# Shaping an antibody Fv against a DUF861 protein

The target is a DUF861 domain-containing protein from Alphaproteobacteria: MTETRLDYERDGTTYVGEWAADVGAWRVHYDEWEFCHVLEGVCELTPDGGAPQRYTAGDSFVIEPGFSGVWRVVEPMRKRFVVRIG

The starting heavy (HC) and light (LC) chains, each numbered sequentially, are: VH: QVQLVQSGGEVKKPGASVKVSCKASGYLSTSVSISWVRQAPGQGLEWMGWIRVRNGETNYEQKFQGRVTMTTDTSTGTAYMELRSLTSDDTAVYYCARTVDILSPHLLPFGMDVWGQGTTVTVSS VL: DIQLTQSPDSLAVSLGERATINCKSSQSLLDEGQKINYLAWYQQKPGQPPKLLIYWANFRKSGVPDRFSGSGSGTDFTLTISSLQAEDVAVYYCQQIYSDRYTFGGGTKVDIK

Predicted complex (target, then binder):
């Protein structure tokens, strides 16, 4: 189960909001740029062919365009995000 | 900031085909789908189908299945819609429009947020 | 396919008064997991492409005046223009993107009385 709250969008290119999710995992591919700031919980991002990168409350990270791998929520989490497309 | 610019209007005879282009300013992101929507004179909006830029997957409205082909050329940032076997009922303005389909687990599609200016296709003898 | 029925087909409202447009879906547009209704509202002025006003039933797109608001959930949705302005004369459409095969409502023409 996931929830998204969109707080801001501009010009069809920039989106800011909050996302929450229960434990789960999804295969993803990013053509977009995303900044994440974890508010609570634990996630891991595992690049294809790479090692998991683990993030917990208080951590910030960027997902660059071209990322392919697995988005895993290890403990129910909530984050703030900024996404840019185009 | 993002713009979709469509090819110019066309006059066609019944039985011909038309191919309308839709070029994105900058590049056509693989995080979007392009829908084609038409509007006959004095009528409402009619969704024709979409193409997902990432993989070329298409979904066509049933009435156009077999007559329509949607493609993209990512090297030029352009989407195309070809409609074959035209009749006078196909006289309409044809729009392209994008929907954001971000594959990250949190951003969801929300509608057609950028539209082309429209291309008038007139089918007459 | 999901059918959207708009009402009324046309409406005339005095400047500064409230305009209310309804959209009814043949099935629920609520994604229970995301708590999102996949319903959008568009404004189309003569000779122009449609313009997105409202998405997810009640989220106003940036740059859209505060007098536009969306409400409703499940199968029944409303677009409200709280104080009609001259530039709001247009045709308004609802649209669903709940399914992979999108559909539009038939449109509601709004005029000044």
């Amino acid at each position: 189960m996931t929830e998204t709250r969109l707080d801001y969008e501009r010009d069809g290119t920039t989106y800011v909001g909050e996302w929450a999710a229960d434990v789960g995992a999804w295969r993803v591919h990013y053509d977009e740029w995303e900044f994440c700031h974890v508010l609570e919980g634990v996630c891991e991002l595992t690049p294809d062919g790479g090692a998991p990168q683990r993030y917990t409350a208080g951590d910030s990270f960027v997902i660059e365009p071209g990322f392919s791998g697995v988005w895993r929520v290890v403990e129910p989490m909530r984050k703030r995000f900024v996404v840019r497309i185009g | 900031q993002v713009q979709l610019v469509q090819s110019g209007g066309e006059v066609k005879k019944p039985g011909a085909s038309v191919k309308v282009s839709c070029k994105a300013s900058g590049y056509l992101s693989t995080s979007v789908s392009i829908s084609w929507v038409r509007q006959a004179p004095g009528q409402g909006l009619e969704w024709m189908g979409w193409i997902r830029v990432r993989n070329g997957e298409t979904n066509y409205e049933q009435k156009f299945q077999g007559r329509v082909t949607m493609t993209t050329d990512t090297s030029t940032g352009t989407a195309y819609m070809e409609l074959r076997s035209l009749t006078s009922d196909d006289t309409a303005v044809y729009y392209c429009a994008r929907t954001v389909d971000i594959l990250s687990p949190h951003l969801l599609p929300f509608g057609m947020d950028v539209w082309g200016q429209g291309t008038t296709v007139t089918v007459s003898s | 396919d999901i059918q959207l029925t708009q009402s009324p087909d046309s409406l005339a409202v005095s400047l500064g008064e409230r305009a209310t447009i309804n959209c009814k879906s043949s099935q629920s547009l609520l994604d229970e997991g995301q708590k999102i209704n996949y319903l959008a509202w568009y404004q189309q002025k003569p000779g122009q492409p449609p313009k997105l006003l409202i998405y997810w039933a009640n989220f106003r797109k940036s740059g859209v005046p505060d007098r536009f608001s969306g409400s409703g959930s499940g199968t029944d949705f409303t677009l409200t223009i709280s104080s009609l302005q001259a530039e709001d004369v247009a045709v308004y459409y609802c649209q669903q993107i709940y399914s992979d095969r999108y559909t539009f409502g038939g449109g509601t023409k709004v005029d000044i009385k």

All structures and effects on binding here are computed, not measured.

## The HC loops and LC CDR-L2

What does HC Y27F + HC V100A do, given that the tyrosine hydrogen-bonds to target G86's backbone and the valine rests on target I85? The modelled interface deteriorates. No reliable pose emerges, though losing the hydroxyl or some hydrophobic bulk could be responsible.

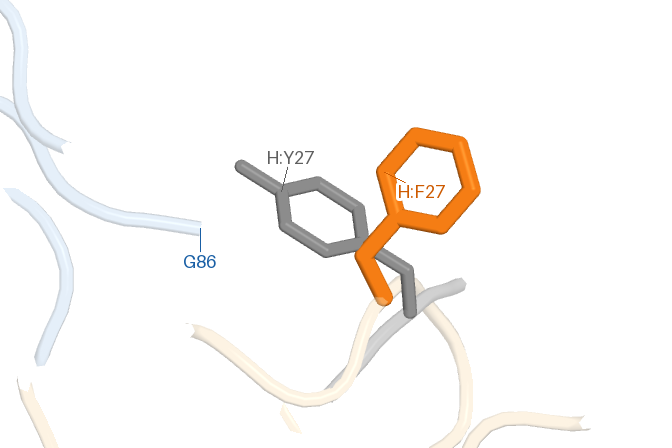
HC Y27F overlaid on the parent's pose near G86, with the old side chain gray, the new orange and the target blue. Dashes in these pictures mark polar contacts in a single prediction; a bond that most other predictions lack is treated as absent in the text.

HC S31 hydrogen-bonds to target E32, while HC S29 and LC G33 only graze the target. How does HC S29V + HC S31P + LC G33S fare? Predicted affinity holds about steady, and the parent stays. The valine meets target G86 and the proline target D31 and I85, perhaps offsetting the bonds lost from HC S31 and HC Y27.

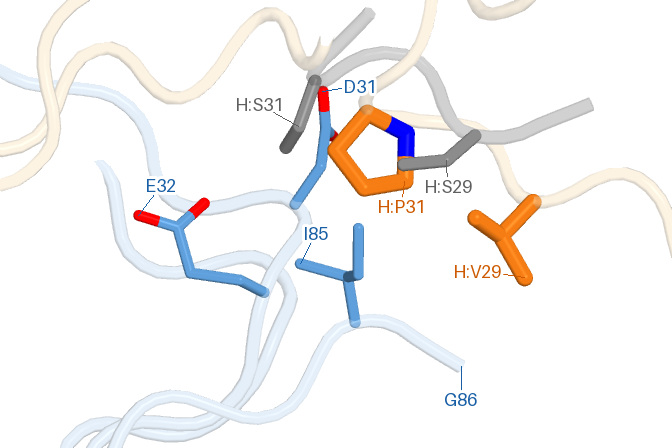
HC S31P and HC S29V with target D31, E32, I85 and G86.

What about HC L103F + LC G33A + LC S62E, replacing two marginal contacts and a serine hydrogen-bonded to target E9? The modelled interface is essentially unchanged, so the parent remains. The glutamate keeps the backbone bond but brings like charges together, possibly balanced by a new bond from HC H106 to target K79.

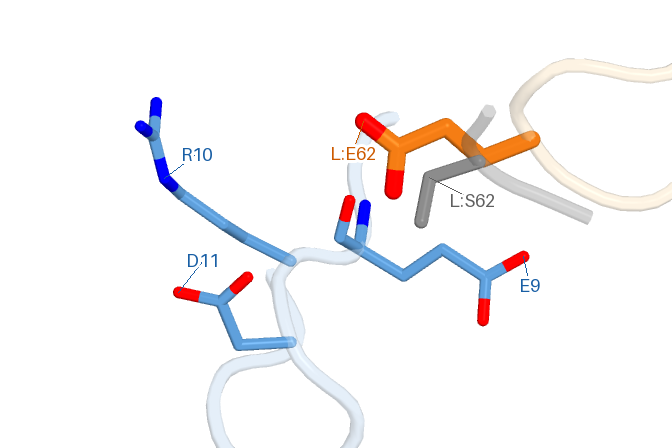
LC S62E beside target E9, R10 and D11.

What if that serine turns positive, in HC V100Y + LC G33T + LC S62K, which also replaces the valine on target I85 and the peripheral glycine? This is expected to reduce affinity. Lysine should suit target E9, so tyrosine's bulk is a suspect, but the pose is too uncertain to tell.

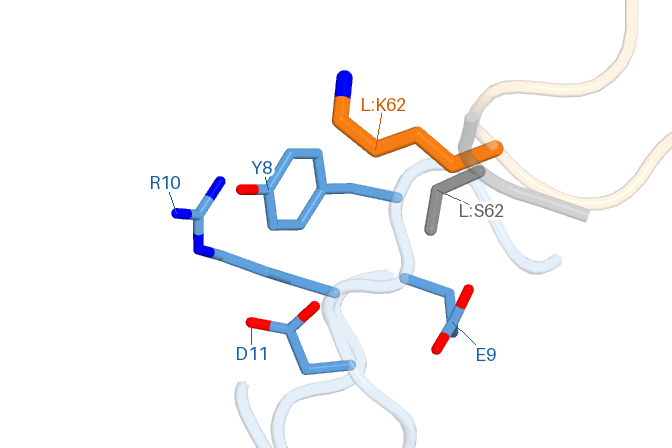
LC S62K with target Y8 through D11.

HC R98 bonds to target G12's backbone, HC F110 lies against target Y15, and LC W56 covers target L6. What follows from HC R98N + HC F110D + LC W56L? The modelled interface deteriorates, leaving no dependable pose. Removing two aromatic rings and putting a charge against a hydrophobic surface is plausibly costly.

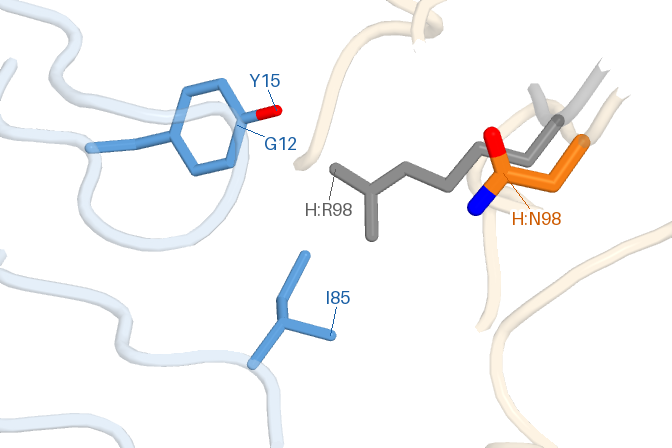
HC R98N near target G12, Y15 and I85.

## Target D31 and the CDR-H3 tip

HC T30 hydrogen-bonds to target D31, and HC L103 brushes target E32. What does HC T30R + HC L103Q bring? The modelled interface improves, making this the parent. Arginine forms a salt bridge with target D31, while glutamine lightly touches target H29 and D31. Both probably suit this acidic patch.

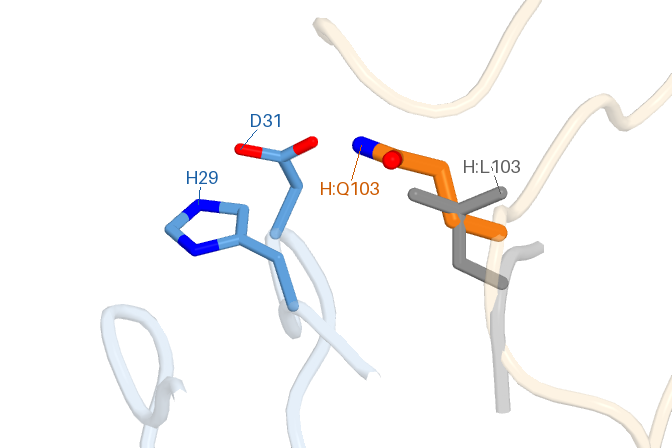
HC L103Q beside target H29 and D31.

How does HC R30T + HC L107Y + LC G33D compare, replacing that arginine, a leucine on target Y15 and a glycine now backbone-bonded to target T2? It is expected to reduce affinity. The threonine and aspartate make only glancing contact and the tyrosine finds no steady partner, so the lost interactions probably add up.

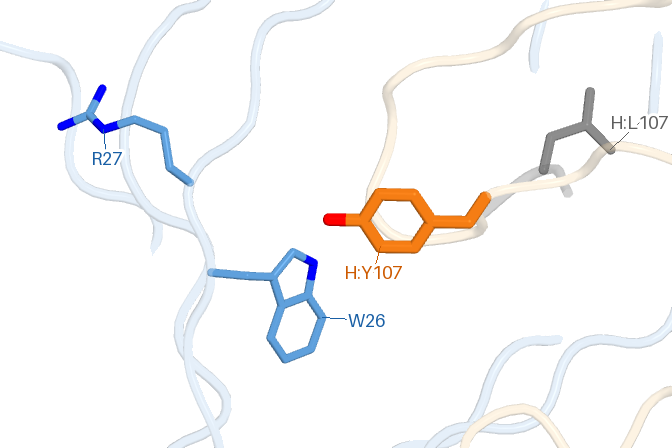
HC L107Y near target W26 and R27, with the parent overlaid on the new pose.

With HC S31 now against target I85 and LC F59 skimming target R5, what comes of HC S31R + LC F59L? The modelled interface deteriorates sharply. The binder cannot be placed reliably; arginine may be too large here despite the nearby acids.

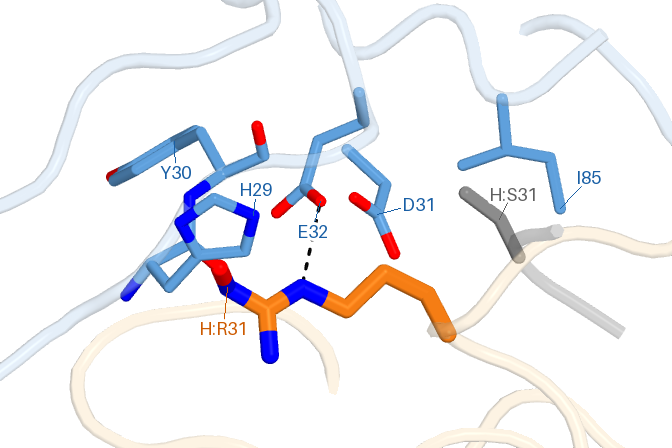
HC S31R among target H29 through E32 and I85.

HC V100 contacts target Y15 and I85, HC P105 target W26, and HC L107 target Y15. Where does HC V100P + HC P105V + HC L107Y lead? It is expected to enhance affinity, and all three replacements carry forward. The new proline keeps both partners, while HC V105 nestles against target W19 and W71 and bonds to W19 through its backbone. Relocating proline may reshape the loop favorably. The tyrosine again lacks a stable contact.

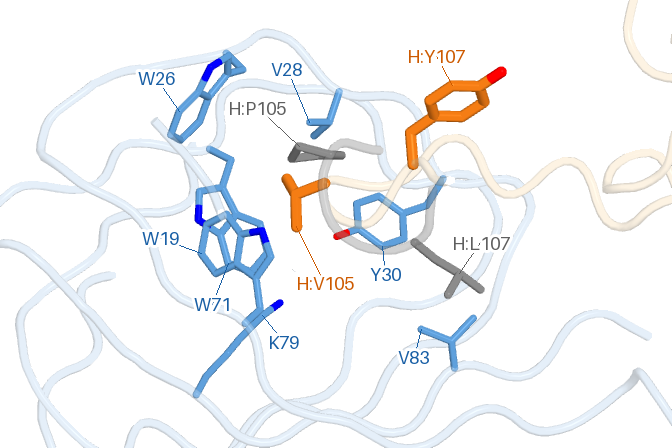
HC P105V and HC L107Y with target residues including W19, W26 and W71.

What happens with HC R52Y + HC Q103Y + HC V105P, replacing an unengaged arginine, a glutamine backbone-bonded to target E32 and that new valine? The modelled interface deteriorates greatly, with no trustworthy pose. Proline removes a backbone hydrogen-bond donor, which may matter, though either tyrosine could contribute.

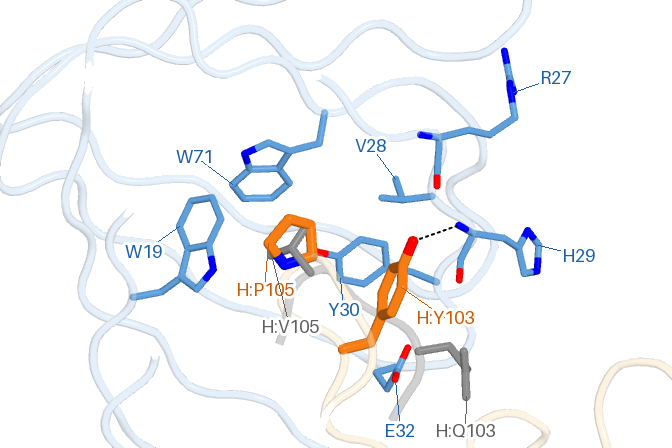
HC V105P and HC Q103Y with target residues including W19, E32 and W71.

## The target's N-terminal strand and E32

HC L108 leans on target T4, while LC Q34 touches target E3 and bonds to T4's backbone. What is the effect of HC L108T + LC Q34N? A large reduction in affinity is expected. Threonine loses its hold and asparagine merely grazes target T2, suggesting that the shorter side chains lack the reach.

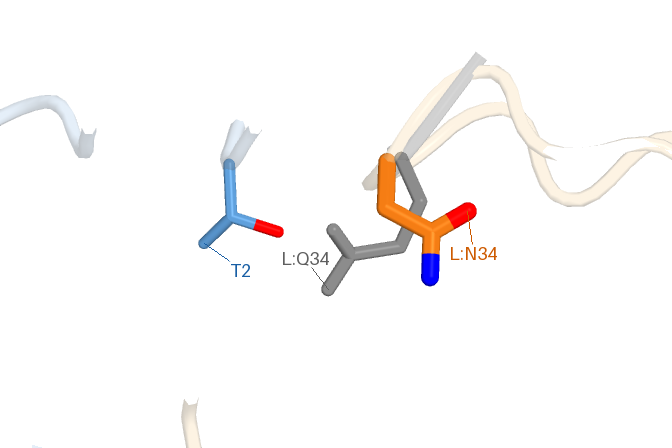
LC Q34N near target T2, with the parent overlaid on the new pose.

HC S29 skims target I85, HC Q103 bonds to target E32, and LC F59 now lies along target L6 through E9. What does HC S29F + HC Q103N + LC F59V change? The modelled interface deteriorates markedly. Asparagine adds a bond to target E32, but neither other newcomer engages, so losing the LC aromatic ring is a likely cause.

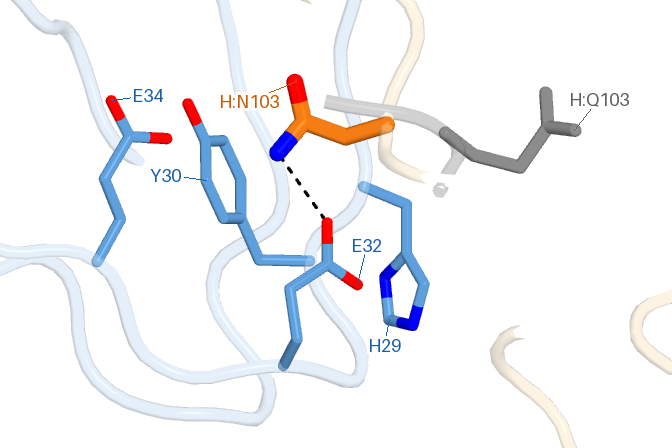
HC Q103N with target H29, Y30, E32 and E34.

## Around target Y15, V83 and I85

HC I102 sits against target Y15, E32, V83 and I85; HC H106 touches target W19 and F81 and bonds to E34 and K79. How does HC I102V + HC H106K + LC G33S turn out, the glycine being marginal? It is expected to reduce affinity substantially. Valine retains only target E32, and lysine and serine hold nothing steadily, pointing to lost packing and hydrogen bonds.

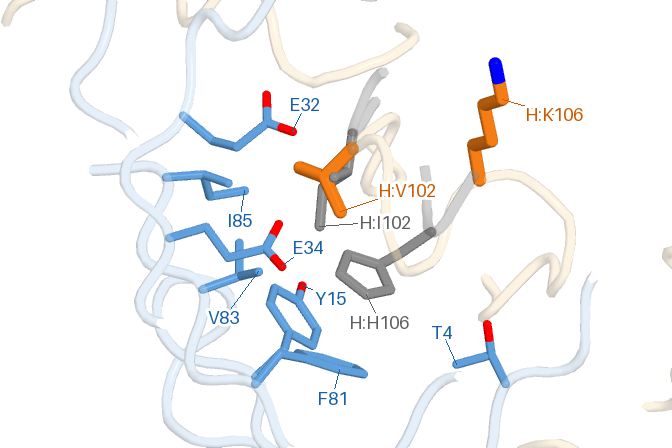
HC I102V and HC H106K with target residues including Y15, E34, F81 and V83.

HC Y27 now grazes target G86, HC S31 bonds to target E32, and HC R54 forms salt bridges with target D31 and E32. What results from HC Y27F + HC S31V + HC R54H? The modelled interface deteriorates severely. Phenylalanine and valine both make contact, but histidine scarcely reaches target D31. Added packing apparently cannot replace the polar interactions.

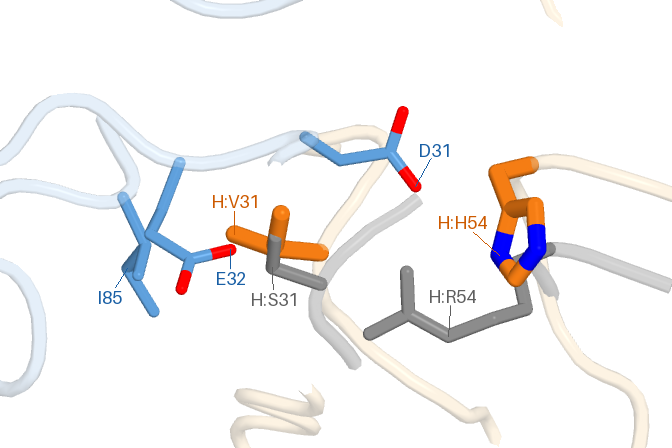
HC S31V and HC R54H beside target D31, E32 and I85.

And HC R30K + HC I102L + LC G33D, replacing the arginine paired with target D31, the isoleucine on target Y15 and its neighbors, and the glycine near target T2? The modelled interface improves, and this becomes the parent. Lysine touches target D31 without a salt bridge, leucine keeps isoleucine's partners, and aspartate reaches target M1. HC Q103 also gains target V28 and a bond to H29's backbone, so the loop may sit better.

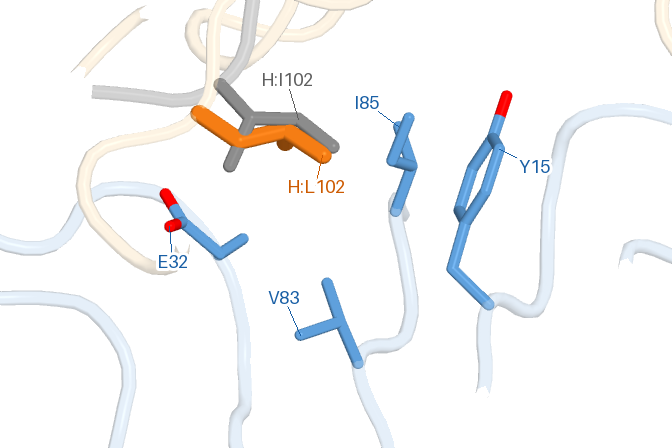
HC I102L against target Y15, E32, V83 and I85.

What if that leucine reverts and two residues without steady target contacts change, in HC T99A + HC L102I + LC Y98L? Predicted affinity falls steeply. Isoleucine touches the same residues, but HC Q103 loses its recent gains. Side-chain branching or altered loop support could be responsible.

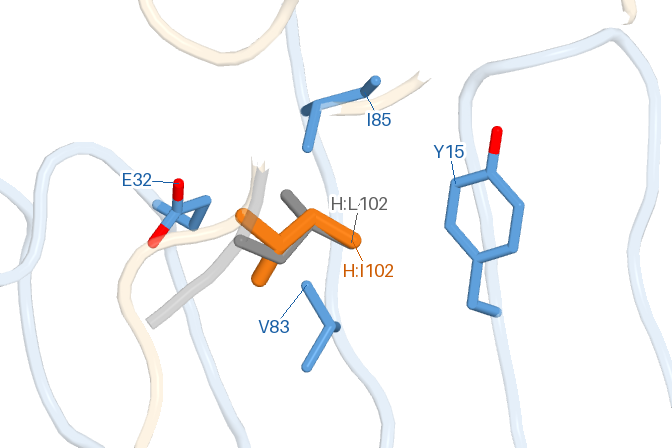
HC L102I against target Y15, E32, V83 and I85.

Neither HC P109 nor LC R60 has a steady target partner, so what does HC P109R + LC R60L do? The modelled interface deteriorates. Neither newcomer engages, so direct contacts offer no explanation, although HC L102 losing target Y15 hints at a shifted loop.

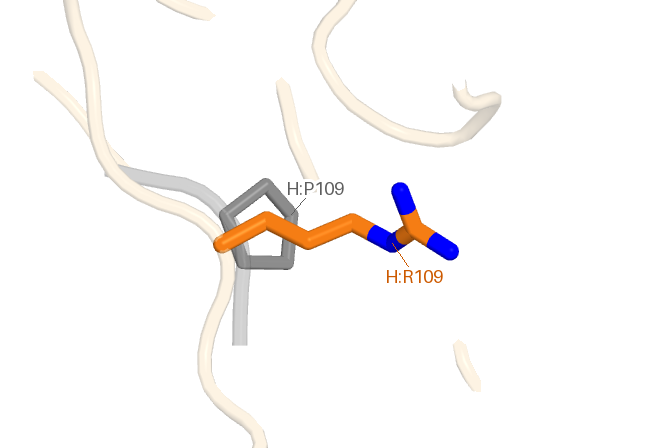
HC P109R, with no target residue close enough to draw.

## The whole interface

The best design carries HC T30K + HC V100P + HC I102L + HC L103Q + HC P105V + HC L107Y + LC G33D, together expected to enhance affinity greatly over the start.

Its sequence is: VH: QVQLVQSGGEVKKPGASVKVSCKASGYLSKSVSISWVRQAPGQGLEWMGWIRVRNGETNYEQKFQGRVTMTTDTSTGTAYMELRSLTSDDTAVYYCARTPDLQSVHYLPFGMDVWGQGTTVTVSS VL: DIQLTQSPDSLAVSLGERATINCKSSQSLLDEDQKINYLAWYQQKPGQPPKLLIYWANFRKSGVPDRFSGSGSGTDFTLTISSLQAEDVAVYYCQQIYSDRYTFGGGTKVDIK

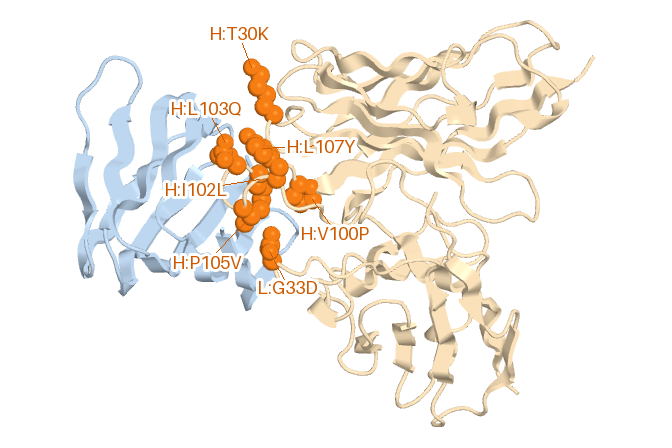
The final complex, with the target pale blue, the binder pale orange and side chains that differ from the start as orange spheres.

Every round combines replacements, so individual preferences remain inferences. The predictions favor a CDR-H3 that covers target Y15, V83 and I85 with hydrophobic side chains: compact HC P100, aliphatic HC L102 and aromatic HC F110. At its tip they favor HC V105, which ends up on target T4 and F81, and the HC H106 ring against target W19 and W26.

Around acidic target D31, E32 and E34, they favor long basic residues at HC 30 and 54 and hydrogen-bonding ones at HC 31, 103 and 104. Along the target's N-terminal strand, they favor the reach of HC L108 and LC Q34 at T4, aromatic LC Y55, W56 and F59 over target L6, and basic LC K61 with polar LC S62 at target E9.

The predictions argue against shortening these contacts, putting bulk at HC 31 or 100, or swapping interface rings for charged side chains. They also suggest caution with residues that have no steady target contact, since these may hold the loops in shape.